# Side-chain replacements in a nanobody against a DUF1830 protein

The starting design was a nanobody (VHH) modelled against the strands and adjoining loops of a bacterial DUF1830 domain-containing protein. All structures and binding effects described here were computed, and none was measured.

Target sequence: MSLGCCSYRNDDDRMVILRCFGSDGFYLERVIFPFEVLNFVAPPEAEVEIWSHSIGSPELVATHPIRELVAPEPAELVNSN

Starting nanobody: EVQLVESGGGVVQPGGSLRLSCAASGFTVSDYFTYWYRQAAGIERELIASISMIGNTEYVDSVKGRFTISRDNSENTMYLQMNSLRAEDTGLYYCAAAILRGPDSDRSELYWGQGTLVTVSS

Modelled complex:
Amino acid sequence: MSLGCCSYRNDDDRMVILRCFGSDGFYLERVIFPFEVLNFVAPPEAEVEIWSHSIGSPELVATHPIRELVAPEPAELVNSN
Amino acid sequence: EVQLVESGGGVVQPGGSLRLSCAASGFTVSDYFTYWYRQAAGIERELIASISMIGNTEYVDSVKGRFTISRDNSENTMYLQMNSLRAEDTGLYYCAAAILRGPDSDRSELYWGQGTLVTVSS
Repeated sequence: MSLGCCSYRNDDDRMVILRCFGSDGFYLERVIFPFEVLNFVAPPEAEVEIWSHSIGSPELVATHPIRELVAPEPAELVNSN
Repeated sequence: EVQLVESGGGVVQPGGSLRLSCAASGFTVSDYFTYWYRQAAGIERELIASISMIGNTEYVDSVKGRFTISRDNSENTMYLQMNSLRAEDTGLYYCAAAILRGPDSDRSELYWGQGTLVTVSS
């Protein structure tokens, strides 16, 4: 089980539901309140669904491979400026 | 067919406690994301607490440490335990339940209760 640090920011004034599906039965589901950040861990091959809703039914608004949500590696932050 | 019925609202003193219930019929609560919202007069409904299908809970900052969402699958009921109540907690409290259908199903479902009134007054 190799888990990496990930982050997702809800930039909207509506709640979102994050679902994350990984190998070996990994599964995460979390509600993210408006304008909040979820920090979580997930395997590198996982996929994330983002569902958004308010008073109406939830809608799937995005999918992401986990690699798009991985935090930058600190040792690779080489600033030229 | 699907119904959510809130109960347990009432008038309570500041510092007091109430336990709200949300009884479900026509579906199994553990198969849904379930929520508590509240609405004060003249304000839009505000999400205050959620519990995911697998039991993860989240709360808005103003109720953290005071409110607890839970469910009892044997009674098919969701609860909101409210402690240390304050005047600003006054409002109409709604439970809601949502299920996520896959992309192949076109639409998810969302159901609402009718609301139960909580009044915190000295």

Numbering runs sequentially along each chain, without an antibody scheme. Of the nanobody's binding loops, CDR1 lay against target M15, I17, E29, V31 and H53, while CDR2 followed the target from Y27 to F33. CDR3 covered the target's I55–P58 loop and reached its I17, R19, W51 and L60. Framework residues also took part, notably at target F33 and I55.

## E58→N

Binder E58, in CDR2, formed a salt bridge with target R30 and rested against target V31 and F33. Asparagine was predicted to destabilize the complex severely, so the starting design remained the current lead. The mutant could not be placed reliably. Asparagine is shorter and neutral, so lost reach, lost charge or both may have been responsible.

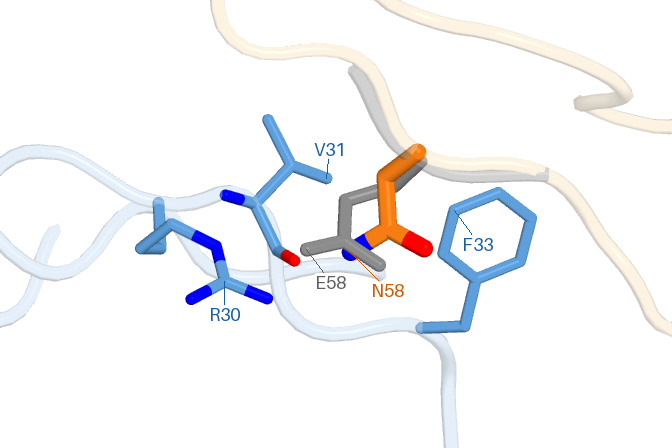
E58→N is laid onto the earlier pose, with the old side chain gray, the new one orange and target R30, V31 and F33 blue. Dashes in these pictures mark polar contacts in a single prediction; some don't hold up in repeat predictions, and the text doesn't count them.

## T57→I

Binder T57, also in CDR2, had no consistent contact with the target. Predicted affinity rose with isoleucine, and this mutant became the current lead. I57 made no lasting contact either, so the contacts did not explain the gain.

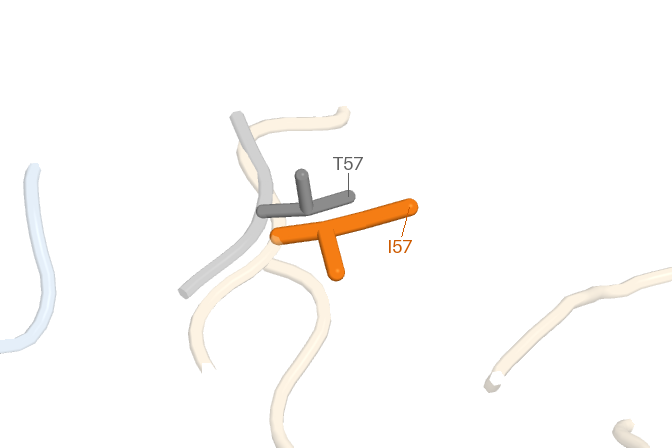
T57→I is shown with no target residue near enough to draw.

## Y35→L

In CDR1, binder Y35 lay against target M15 and H53 and hydrogen-bonded to the histidine. Leucine brought a large predicted loss and was dropped. No dependable pose emerged. Leucine is hydrophobic but has neither a flat ring nor a hydroxyl, and this partly polar patch probably suited that combination.

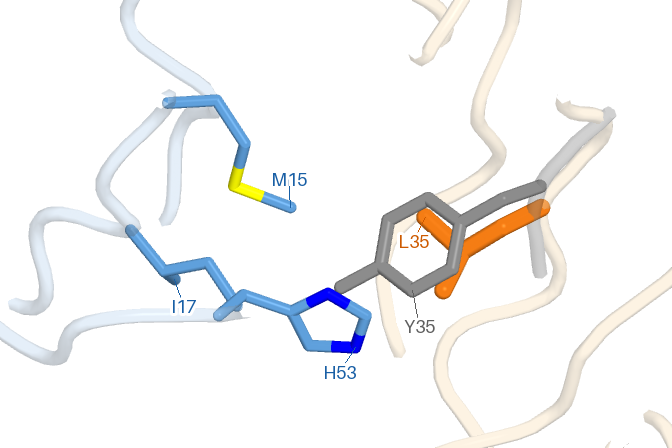
Y35→L appears beside target M15, I17 and H53.

## S108→Y

Binder S108, in CDR3, sat against target P58. The tyrosine mutant badly underperformed the current lead in silico, and serine stayed. Its binding geometry was uncertain, but a bulky ring plausibly could not fit where serine approached the target loop.

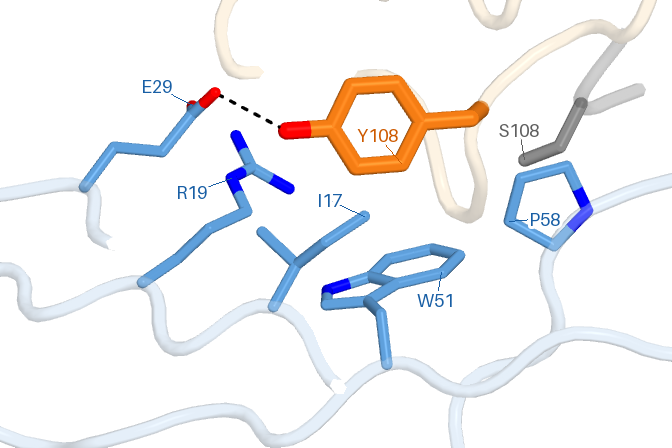
S108→Y is shown with target I17, R19, E29, W51 and P58.

## E58→I

In the current lead, binder E58 paired with the positive charge of target R30 and touched target F33. Predicted affinity fell sharply with isoleucine, which was not kept. The model gave no trustworthy placement. A branched hydrocarbon apparently could not stand in for glutamate's flexible stem and charged tip.

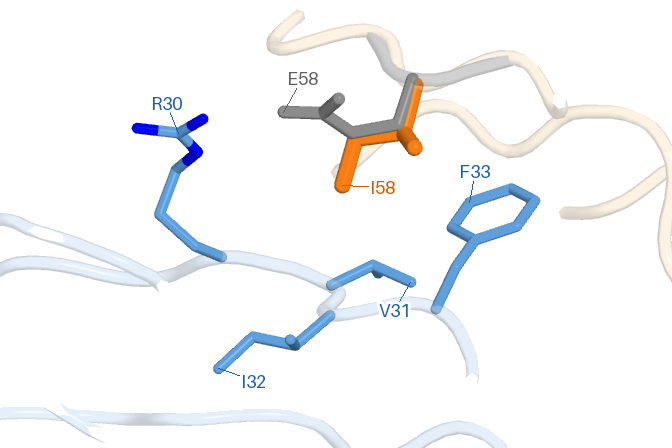
E58→I is overlaid on the earlier pose near target R30, V31, I32 and F33.

## S50→M

Binder S50, in CDR2, rested on target V31. With methionine the modelled interface deteriorated greatly, so serine was retained. The mutant's position was unresolved. Since a very short side chain already reached the valine, a longer one may have crowded the surfaces apart.

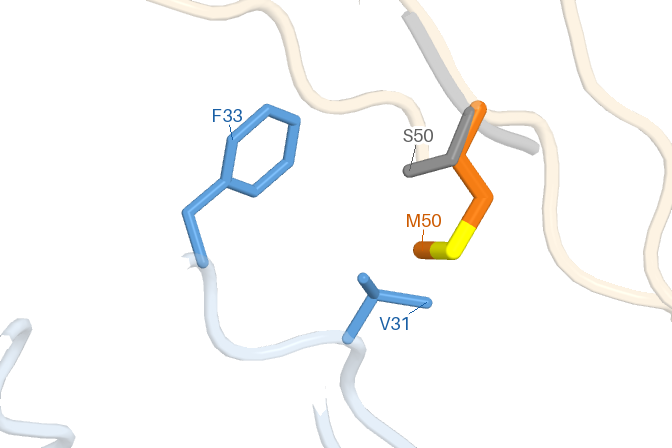
S50→M is laid onto the earlier pose beside target V31 and F33.

## M53→T

Binder M53, in CDR2, touched target E29 and made a backbone hydrogen bond to it. Threonine was predicted to stabilize the complex and joined I57 in the current lead. T53 preserved those contacts and added a side-chain hydrogen bond to E29. That bond was the likely benefit, because a hydroxyl can donate to a carboxylate and methionine's side chain cannot.

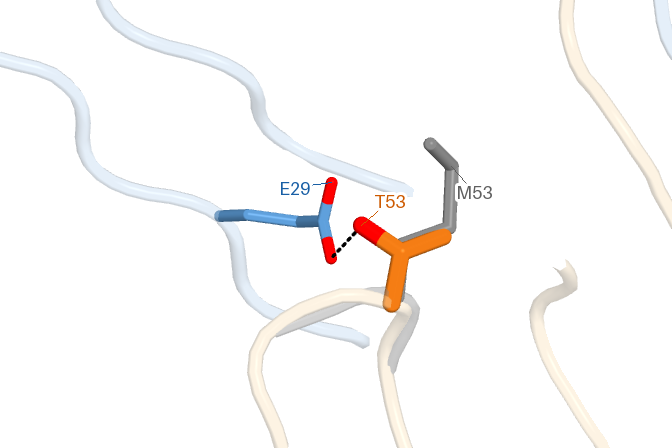
M53→T is shown next to target E29.

## E58→Y

In the updated lead's model, binder E58 contacted target V31 and F33, although the salt bridge was absent. Tyrosine produced a large predicted loss and was set aside. It yielded no reliable pose. Amide, aliphatic and aromatic replacements had now all fared poorly, suggesting a preference for glutamate, though the inconstant salt bridge cautioned against crediting charge alone.

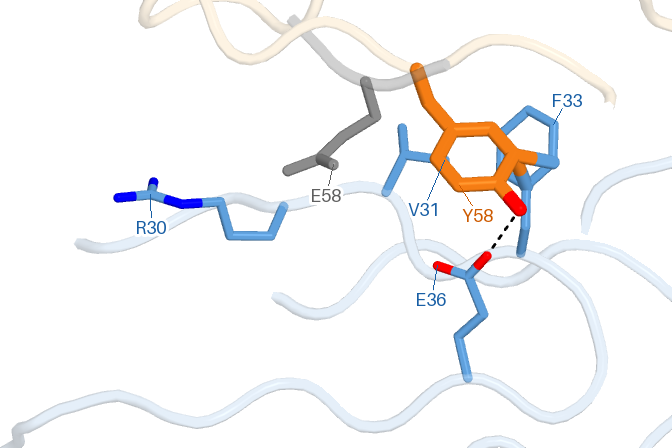
E58→Y appears with target R30, V31, F33 and E36.

## S50→R

Arginine was placed at binder position 50, where serine touched target V31. Predicted affinity dropped steeply, and the current lead stood. The nanobody adopted a different pose, with R50 against target F21, salt-bridged to target E49 and near the like charge of target R19. As with methionine, the original site probably lacked room. A new salt bridge says little when the whole binder has moved.

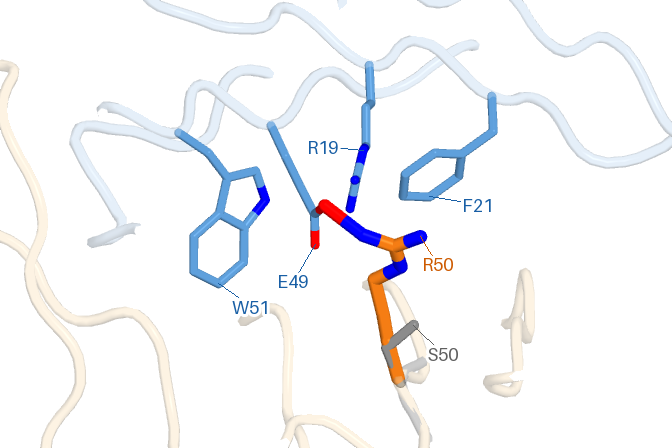
S50→R is shown with the old binder laid onto the new pose, near target R19, F21, E49 and W51.

## L100→V

Binder L100, in CDR3, nestled among target I17, R19, W51 and P58. Valine was predicted to destabilize the complex strongly and was not carried forward. No convincing pose was obtained. Valine is also hydrophobic, but it is shorter and branches nearer the backbone, so it may have failed to fill this site.

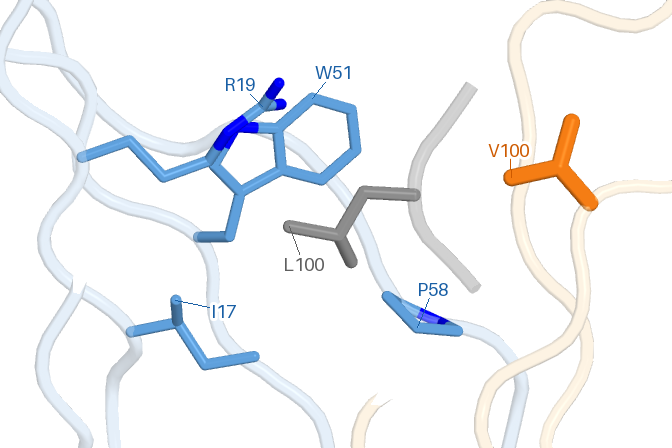
L100→V is superimposed on the earlier pose among target I17, R19, W51 and P58.

## L100→D

The same binder leucine, with its contacts to target I17, R19, W51 and P58, was changed to aspartate. This mutant underperformed by a wide margin in silico, and leucine remained. Its placement was doubtful. Any attraction to target R19 was presumably outweighed by lost packing and the cost of putting a charge among nonpolar groups.

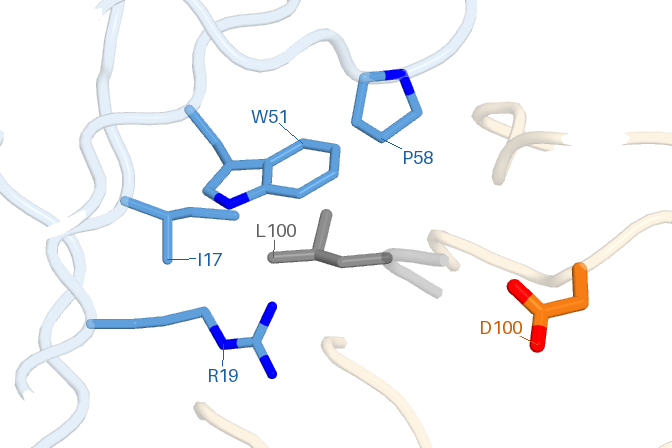
L100→D is laid onto the earlier pose with target I17, R19, W51 and P58.

## S108→Y on the T57→I/M53→T background

Binder S108 still touched target P58 when tyrosine was tried in the lead carrying T53. The modelled interface again deteriorated severely, and the replacement was discarded. The pose was once more unsettled, consistent with a shortage of space that the change in CDR2 did not relieve.

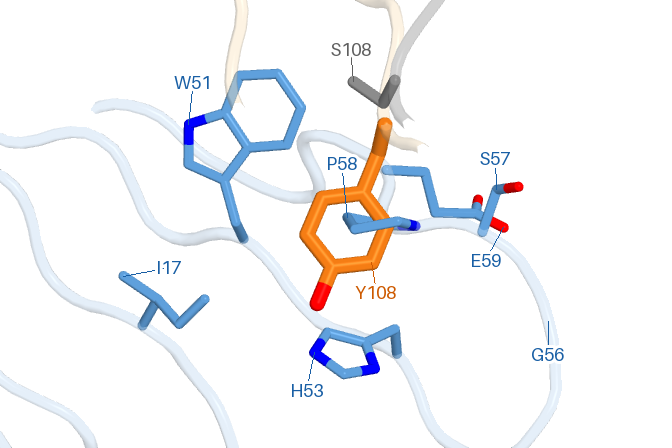
S108→Y is overlaid on the earlier pose near target I17, W51, H53 and G56 through E59.

## I99→R

Binder I99, in CDR3, only grazed target P58. Arginine gave a predicted gain and was carried into the current lead. R99 had equally little contact, but its neighbours engaged more: binder R101 met target W51, while binder A98 packed against target P58 and binder S108 hydrogen-bonded to that proline's backbone, as both had at the start. The benefit may have been indirect, through the loop's conformation.

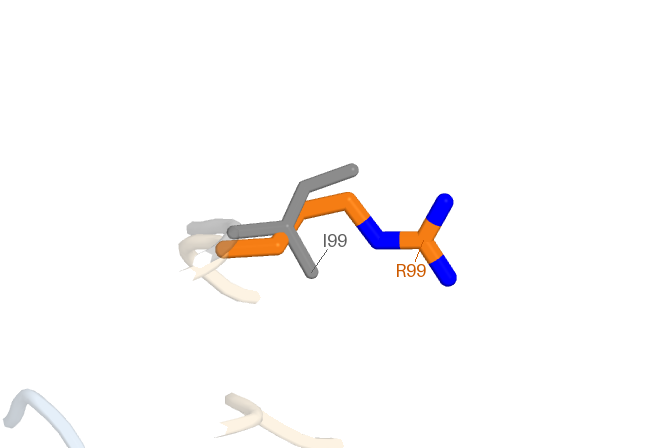
I99→R is shown without target residues, none being close enough to draw.

## V29→L

Binder V29, in CDR1, made no persistent contact with the target. Leucine left predicted affinity essentially unchanged, and the current lead kept valine. L29 did not engage the target either, as might be expected of a conservative replacement outside the interface.

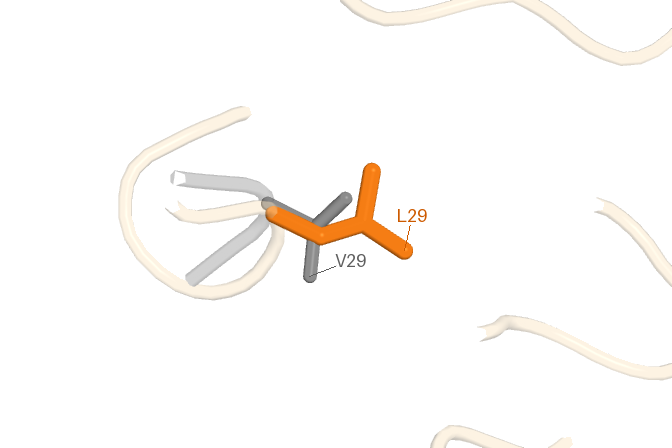
V29→L appears with no target residue in drawing range.

## R99→M

Binder R99, which only brushed target P58, was replaced with methionine. The mutant roughly matched the current lead in silico, so arginine stayed. M99 remained marginal to the interface, and binder R101 lost its contact with target W51. Neither that contact nor a positive charge at 99 therefore seemed essential. Perhaps flexible arginine and methionine both suited the loop better than β-branched isoleucine.

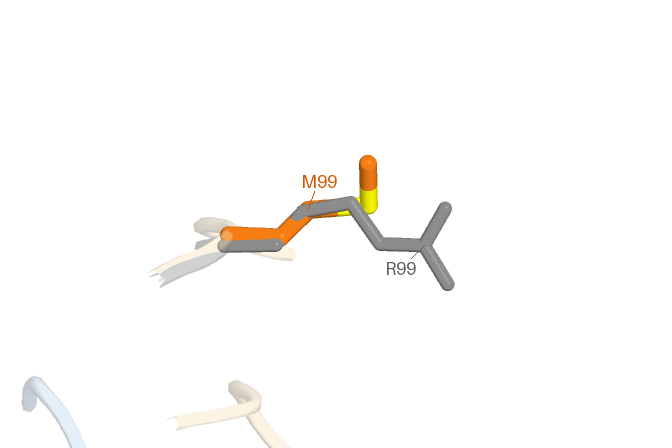
R99→M is shown with no target residue close enough to include.

## I54→G

Binder I54, in CDR2, lay against target Y27 and E29 and made a backbone hydrogen bond to E29. Glycine caused a large predicted loss and was not adopted. G54 had no stable contact, and binder S52 lost its hydrogen bond to target E29, although binder R101 gained a backbone hydrogen bond to target R19. Removing the side chain probably both sacrificed packing and loosened CDR2.

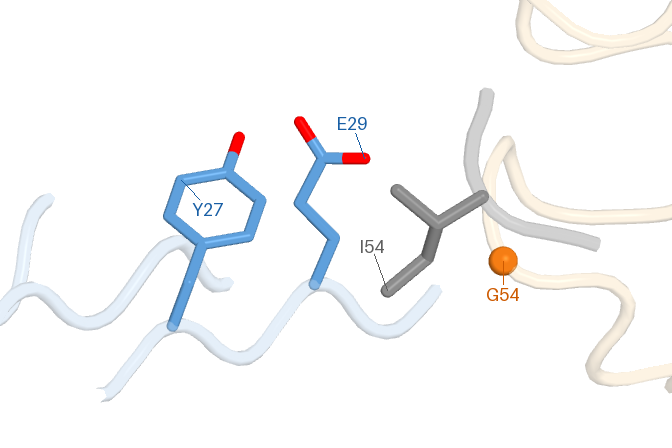
I54→G is shown beside target Y27 and E29.

## The best design: T57→I/M53→T/I99→R

The highest-ranked design far outperformed the start in silico, and its interface was predicted with confidence.

Its sequence: EVQLVESGGGVVQPGGSLRLSCAASGFTVSDYFTYWYRQAAGIERELIASISTIGNIEYVDSVKGRFTISRDNSENTMYLQMNSLRAEDTGLYYCAAARLRGPDSDRSELYWGQGTLVTVSS

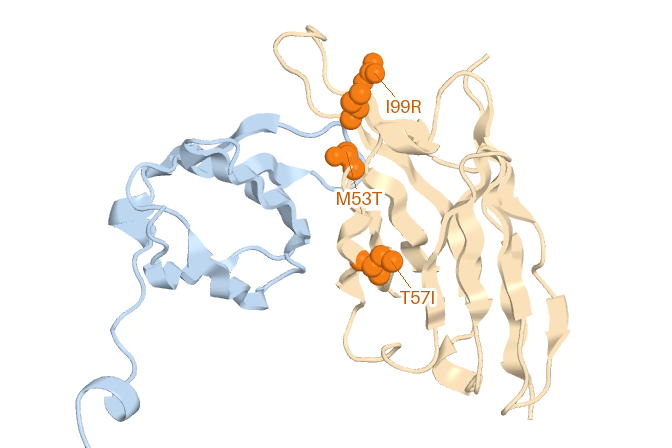
The whole complex is shown with the target pale blue, the binder pale orange and the T57→I/M53→T/I99→R side chains as orange spheres.

## What this target wants from a binder

The predictions favored hydrogen-bond donors around target E29, supplied by binder S52 and T53, with hydrophobic I54 alongside on target Y27. They preferred glutamate at binder position 58, facing target R30 and F33; tyrosine at 35, against target M15 and H53; and leucine at 100, among target I17, R19, W51 and P58. Small serines suited binder positions 50 and 108.

Away from the main contacts, the models favored isoleucine at binder position 57 and arginine or methionine at 99, for less certain reasons. Binder F33, L47, L110 and W112 supplied further packing but were never varied.

The changes to avoid, by these predictions, were adding bulk at binder positions 50 or 108, shortening or charging L100, stripping the side chain from I54, and giving up Y35 or E58.